Changes to a minibinder against a DUF6883 protein

The starting design was a 64-residue, three-helix minibinder that lay with its second and third helices against the target, a DUF6883 domain-containing protein from Opitutae.

Target sequence: MELPSKENCYVDERKVTDYLLNTSQMPAAAKARFFISCGFTLDEWPELARALKAHGQTQCVVGTTESAYGAKYEIEGPLKCPDSRSPVVRSVWQIDKDELAPRLITAYPVLK

Starting binder: MSRVMRRFERIFLRVYRKAKAEGSKASPTDLHLMAMDELDPKEKYDEEEPVAVFLMLAERLGLM

Here is the predicted structure of the unmutated complex.
């Protein structure tokens, strides 16, 4: 199963710069350290945005849920990283009501 | 930390301790999702917040 309208999925700049790569505050810093440990940097934030967009376009839907904002789609699979690793990541996408394009909500490593 | 972060932290630690006591094979990601299921589904909150707390706890507990 694939993300609906996957070709149009998008990652907002502030999601990357203010949340995913934000090392300024606990507890957010732990998530940022994960992405930084994979070679992503704030200076080249578009690289993470592109990697997450590709993740949503190419990996499998493993779950769907209804939320207060619309349907959510959970995508799980390897994320291509600048340091050549491909850790398994779950990205969460939402198609807001009356919208067509999936918007990135969050992303995090899958831990075994 | 916000209210939802503190609530998630309490729930996750309880779920984690129960899983350890029972010898559960649930992964840290399974426990994350179990704790998310106990949050109020009708309440609006920033979904980044429970994820951030989960990863902070995972680092502290040696799960990463």
């Amino acid at each position: 199963m694939e993300l609906p309208s996957k070709e149009n999925c998008y990652v907002d700049e502030r999601k990357v710069t203010d949340y995913l790569l934000n090392t300024s505050q606990m507890p957010a810093a732990a998530k940022a350290r994960f992405f930084i440990s994979c070679g992503f940097t704030l200076d080249e934030w578009p690289e993470l945005a592109r990697a997450l967009k590709a993740h949503g376009q190419t990996q499998c839907v493993v779950g769907t849920t209804e939320s207060a904002y619309g349907a959510k789609y959970e995508i799980e699979g390897p994320l291509k990283c600048p340091d050549s690793r491909s850790p398994v990541v779950r990205s969460v996408w939402q198609i807001d009501k009356d919208e067509l394009a999936p918007r990135l909500i969050t992303a995090y490593p899958v831990l075994k | 930390m916000s209210r939802v972060m503190r609530r998630f932290e309490r729930i996750f630690l309880r779920v984690y301790r129960k899983a350890k006591a029972e010898g559960s094979k649930a992964s840290p990601t399974d426990l994350h999702l179990m704790a998310m299921d106990e949050l109020d589904p009708k309440e609006k909150y920033d979904e980044e917040e429970p994820v951030a707390v989960f990863l902070m706890l995972a680092e502290r507990l040696g799960l990463m």

The structures and binding effects described here are computed best guesses, and none was measured.

Helix 3 supplied much of the interface. Its Glu47 paired with target Lys72, its Glu48 with target Lys15 and Lys31, and its Glu59 with target Arg33. Between these acids, a hydrophobic stretch from Val51 to Met56 covered the target surface around Pro27, Lys31, Tyr108, Pro109 and Leu111. On binder helix 2, Thr29 made a backbone-to-backbone hydrogen bond with target Leu111, and His32 rested against target Tyr108. Each trial was built on the best design so far, called the reference, and compared with it.

1. Under F54L, predicted binding to the target was far worse. Binder Phe54, in helix 3, had rested against target Leu111, and with leucine there the binder could no longer be placed reliably. Leucine is still hydrophobic, so the size or flat shape of the ring probably mattered, either at the interface or in supporting the binder's own fold. Phe54 stayed.

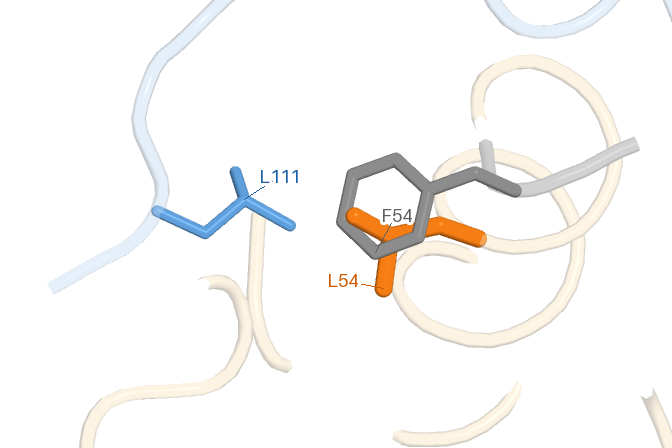
F54L beside target Leu111, with the old side chain in gray, the new one in orange and the target residue in blue. These views use one predicted model apiece and draw its polar contacts as dashes; the discussion ignores those that don't recur across predictions.

2. M1L against the reference came out as a tie in predicted binding. The binder's N-terminal methionine had only grazed target Pro27, and leucine found no lasting contact. There was apparently little to lose at this position, and the change was not kept.

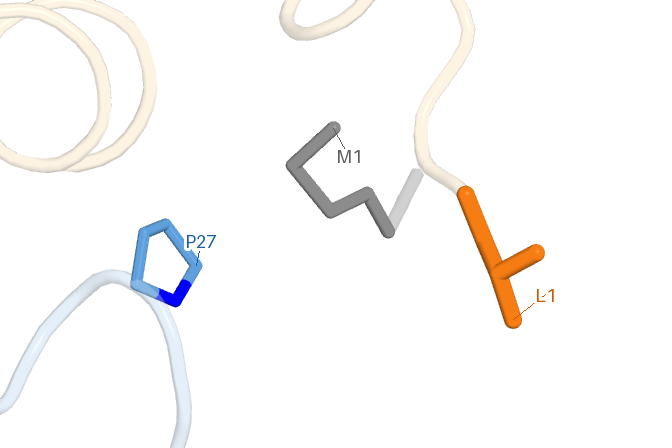
M1L, shown with target Pro27.

3. The computed outcome of V51T was no real change in binding. Binder Val51, in helix 3, had touched target Lys31 and Tyr108, whereas threonine kept only Tyr108, and the contacts of binder Glu47 and Glu48 shifted as well. Threonine has nearly the size and branching of valine, which may be why its hydroxyl was tolerated. The reference kept valine.

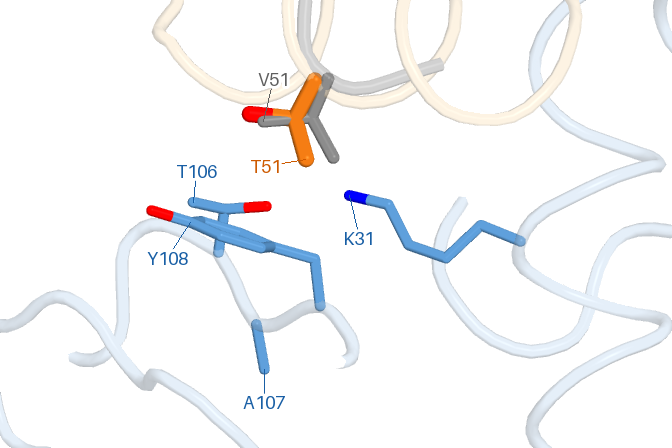
V51T among target Lys31, Thr106, Ala107 and Tyr108.

4. With F54I engineered into the binder, the target was predicted to find it a far looser partner. In place of a complex with Phe54 against target Leu111, there was again no trustworthy arrangement of the two chains. Isoleucine and leucine branch differently, yet neither could stand in for phenylalanine, which strengthened the case for a large aromatic side chain here. The change was dropped.

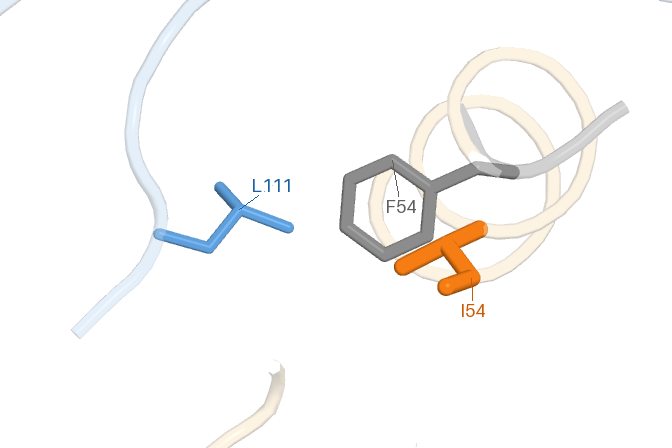
F54I next to target Leu111.

5. R60M was a probable wash for modelled binding. Binder Arg60, late in helix 3, had just brushed target Met26, and methionine made no persistent contact at all. The positive charge seemed to contribute little at this edge of the site, and the reference was left alone.

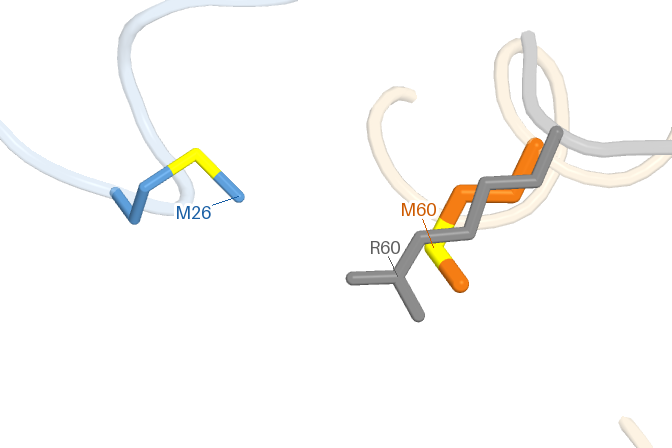
R60M, shown with target Met26.

6. When the binder carried L33I, its predicted affinity held steady. Binder Leu33, in helix 2, had lain at the very limit of contact with target Arg90 and Tyr108, and isoleucine merely skimmed Arg90. Neither hydrophobic side chain really engaged the target, and the change was not adopted.

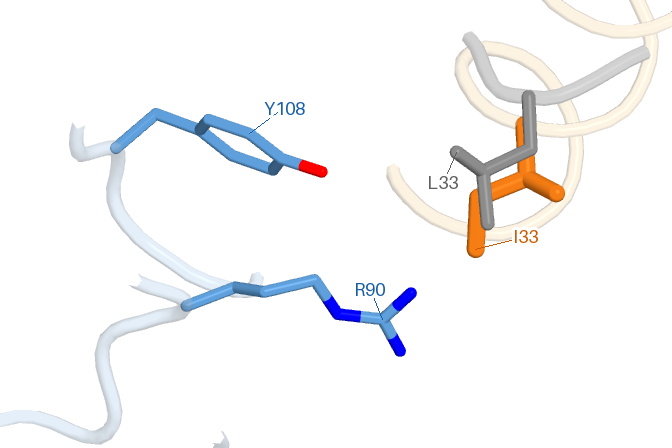
L33I near target Arg90 and Tyr108.

7. Under L33R, predicted binding was better. Where leucine had hardly reached the target, the new binder Arg33 formed a salt bridge with Glu74 on a target strand. It also came close to the like charge of target Arg90, but the pairing apparently outweighed that repulsion. Arginine's length and charge suited a polar patch that leucine could do little with, and this variant became the reference.

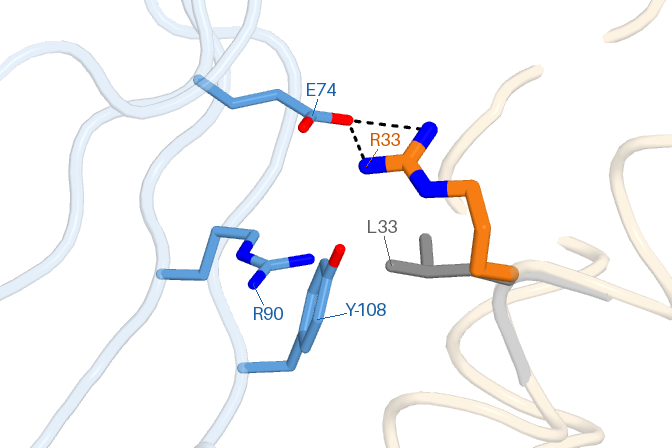
L33R with target Glu74, Arg90 and Tyr108.

8. T29D against the reference gave the advantage in predicted binding to the variant. Binder Thr29, early in helix 2, had touched target Val110 and hydrogen-bonded to the backbone of Leu111 through both its main chain and its side chain. Aspartate gave up the side-chain bond, kept the rest and added a salt bridge with target Arg90. It may also have eased the repulsion between that arginine and binder Arg33. T29D was carried forward alongside L33R.

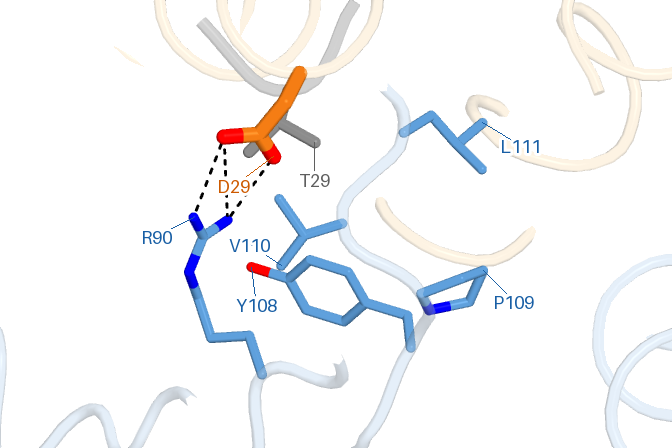
T29D with target Arg90 and the stretch from Tyr108 to Leu111.

9. The computed outcome of D29A with E48M was a large loss of binding. Binder Ala29 lost the bridge to target Arg90 and the backbone bond to Leu111, which it now scarcely reached. In helix 3, Met48 lay against target Tyr19, Ile105 and Thr106, but could not reproduce the glutamate's bridges to Lys15 and Lys31 or its hydrogen bond to Thr106. The bridges from binder Arg33 and Glu47 disappeared too. This broad loss of charge pairing probably explained the result, though the blame could not be divided between the changes. Neither was kept.

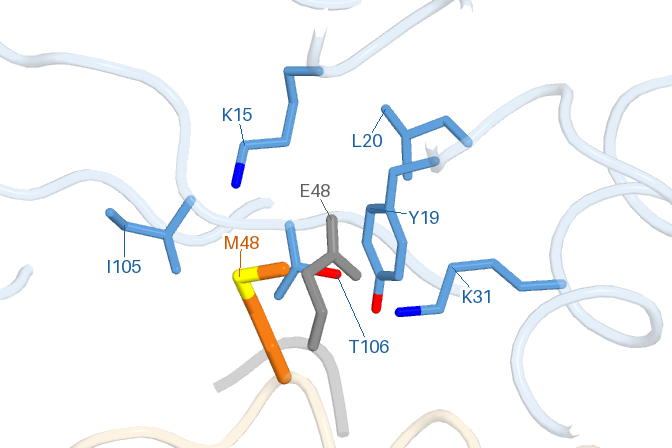
E48M among target Lys15, Tyr19, Lys31, Ile105 and Thr106.

10. With E48Q built into the binder, the target was expected to find it a looser partner. Glutamine still sat against target Tyr19 and Thr106, but the bridges to Lys15 and Lys31 and the hydrogen bond to Thr106 were gone. Because glutamine has almost the shape of glutamate, this was a fairly clean sign that the negative charge mattered between those lysines. Binder Glu48 was retained.

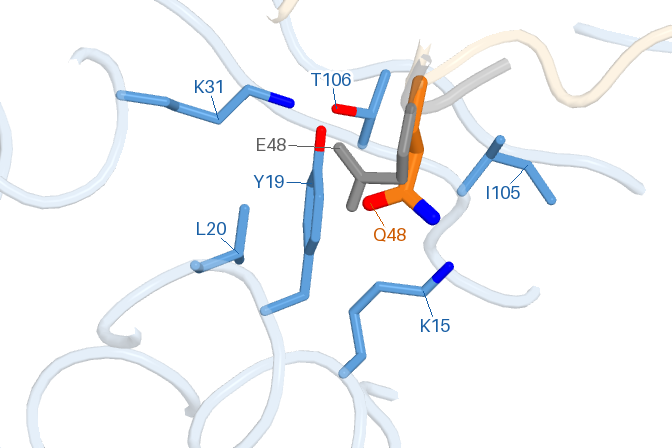
E48Q with target Lys15, Tyr19, Lys31 and Thr106.

11. E43G probably made no difference to modelled binding. Binder Glu43, in the loop before helix 3, had no stable contact, while glycine allowed a backbone hydrogen bond to target Lys72. Meanwhile binder Glu47 traded target Ile105 for Val92 and came near the like charge of Glu74. These effects may have cancelled, or a more flexible loop may have offset the new bond. The reference was unchanged.

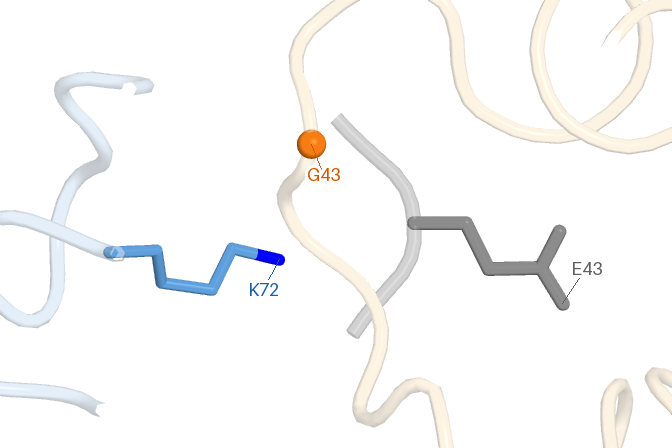
E43G near target Lys72, with the old binder laid onto the new pose.

12. When the binder carried V51M, its predicted affinity fell steeply. Methionine kept target Tyr108 and lost Lys31, as threonine had done harmlessly, so the more telling losses were in helix 2. Binder Pro28 left target Lys112, binder Asp29 lost its bridge to Arg90, and binder His32 came off Tyr108. The longer side chain probably wedged that helix away, and a new hydrogen bond from binder Glu48 to target Tyr19 did not compensate. Val51 stayed.

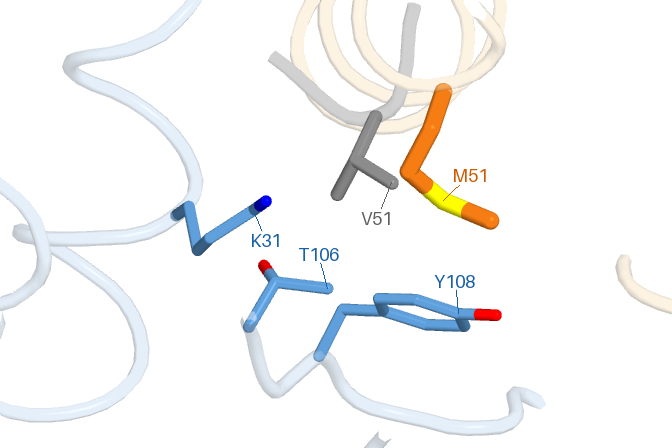
V51M among target Lys31, Thr106 and Tyr108.

13. Under M64A, computed binding was worse. The binder's C-terminal methionine had nestled against target Phe34 and Leu111, whereas alanine only grazed Leu111. Binder Glu59 picked up a contact with target Ala30, but this apparently did not make up for uncovering a hydrophobic patch. The reference kept Met64.

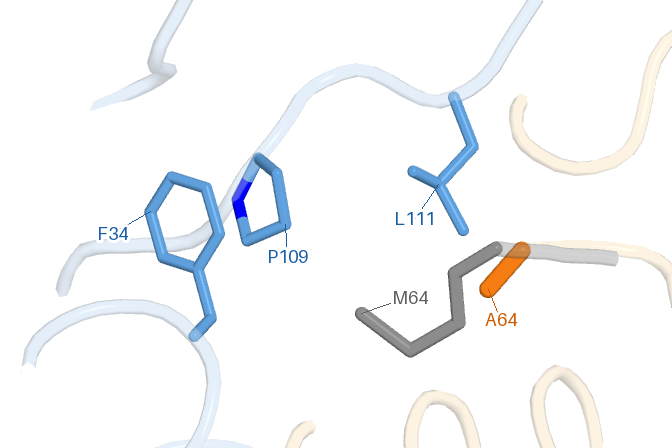
M64A with target Phe34, Pro109 and Leu111.

14. D29W with K44I, set against the reference, left a large predicted advantage with the reference. Binder Asp29 had bridged to target Arg90 and lain along Val110 and Leu111, while binder Lys44, in the loop, had only brushed Tyr69. The variant had no dependable placement on the target. A bulky indole in place of a small, paired acid was the likelier cause, but neither change was tested alone. Both were discarded.

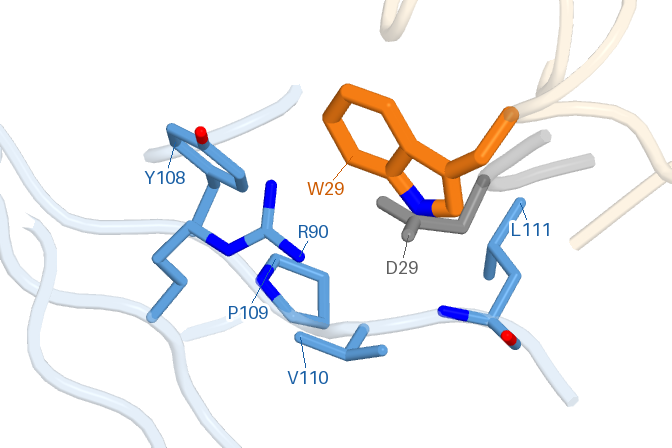
D29W with target Arg90, Tyr108, Pro109, Val110 and Leu111.

15. The predicted outcome of H32L with L55F was a gain in binding. In helix 2, Leu32 rested on target Tyr108 as histidine had, but with a nonpolar surface. In helix 3, Phe55 kept the leucine's contacts with target Lys31 and Pro109 and reached Ala30, Tyr108 and Leu111 as well. Binder Asp46 also gained a bridge to target Lys15, and binder Glu47 shifted from Ile105 toward Val92 and Glu74. Fuller packing by the ring was a plausible explanation, although either change could have contributed. Both entered the reference.

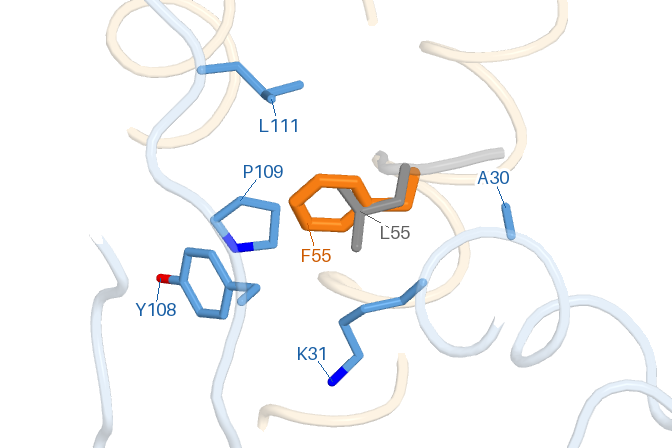
L55F among target Ala30, Lys31, Tyr108, Pro109 and Leu111.

16. With R33S engineered into the binder, the target was predicted to find it a much looser partner. Serine, short and uncharged, made no lasting contact, so the bridge to target Glu74 vanished, and binder Glu47 also lost touch with target Val92. Removing the like charge beside target Arg90 was evidently no compensation. This supported the idea that arginine earned its place through the salt bridge, and it was retained.

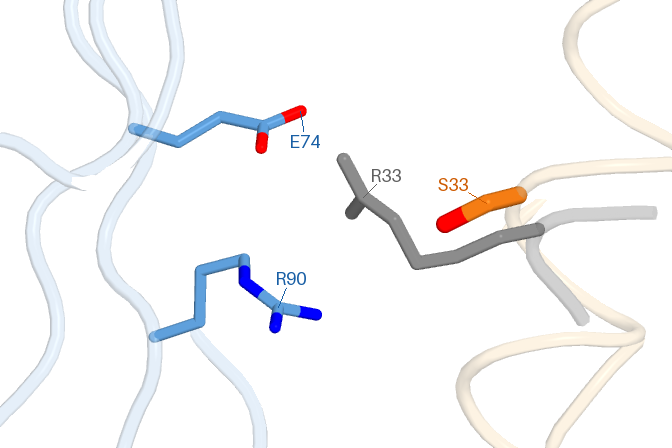
R33S with target Glu74 and Arg90.

17. E47V with F55H was a probable impairment of modelled binding, and a severe one. Binder Glu47 had paired with target Lys72 and touched Val92, while binder Phe55 had sat between the target's Ala30 and Lys31 on one side and Tyr108, Pro109 and Leu111 on the other. The variant could not be positioned with any certainty. Valine removed a charge and histidine brought a smaller, polar ring to a largely nonpolar spot, so either or both could have been responsible. Neither was adopted.

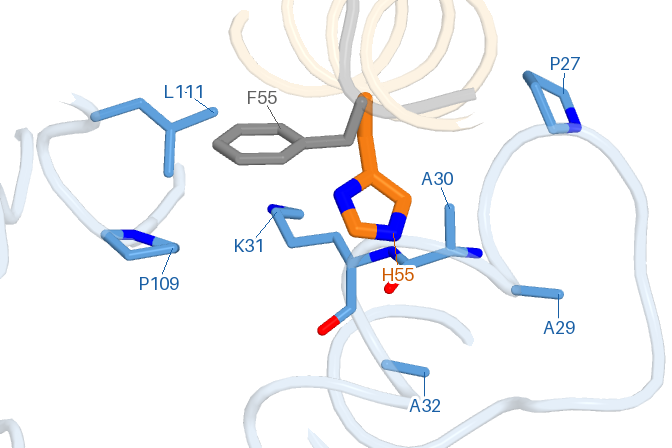
F55H with target Ala30, Lys31, Pro109 and Leu111, the variant laid onto the earlier design's pose.

The best design was the one from trial 15, carrying T29D, H32L, L33R and L55F. It was predicted to bind far better than the start, and its interface was modelled with confidence.

Final binder: MSRVMRRFERIFLRVYRKAKAEGSKASPDDLLRMAMDELDPKEKYDEEEPVAVFFMLAERLGLM

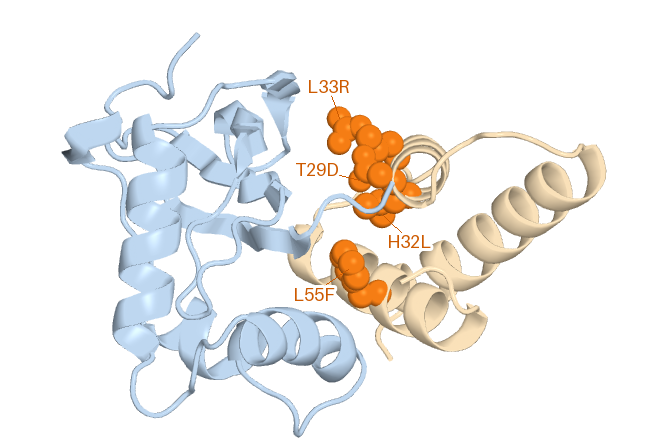
The whole final complex, with the target in pale blue, the binder in pale orange and the side chains that differ from the start as orange spheres.

For this target, the predictions favored a closely fitted hydrophobic center bordered by complementary charges. In the center, binder position 54 needed its phenylalanine against target Leu111, and position 51 called for a small branched side chain, valine or threonine, beside target Tyr108. Phenylalanine at 55 and leucine at 32 were favored as a pair, and the long methionine at 64 served better than alanine over target Phe34 and Leu111.

Around that center, the predictions favored aspartate at binder position 29 for target Arg90, with the backbone bond to Leu111 intact, arginine at 33 for target Glu74, and glutamate at 48 for target Lys15 and Lys31. Binder Glu47 also paired with target Lys72, though its worth was never isolated. The things to avoid were aliphatic replacements at 54, extra length at 51, short side chains at 33 or 64, and neutralizing the paired acids. The changes tried at binder positions 1, 43 and 60, on the fringe of the interface, made little predicted difference.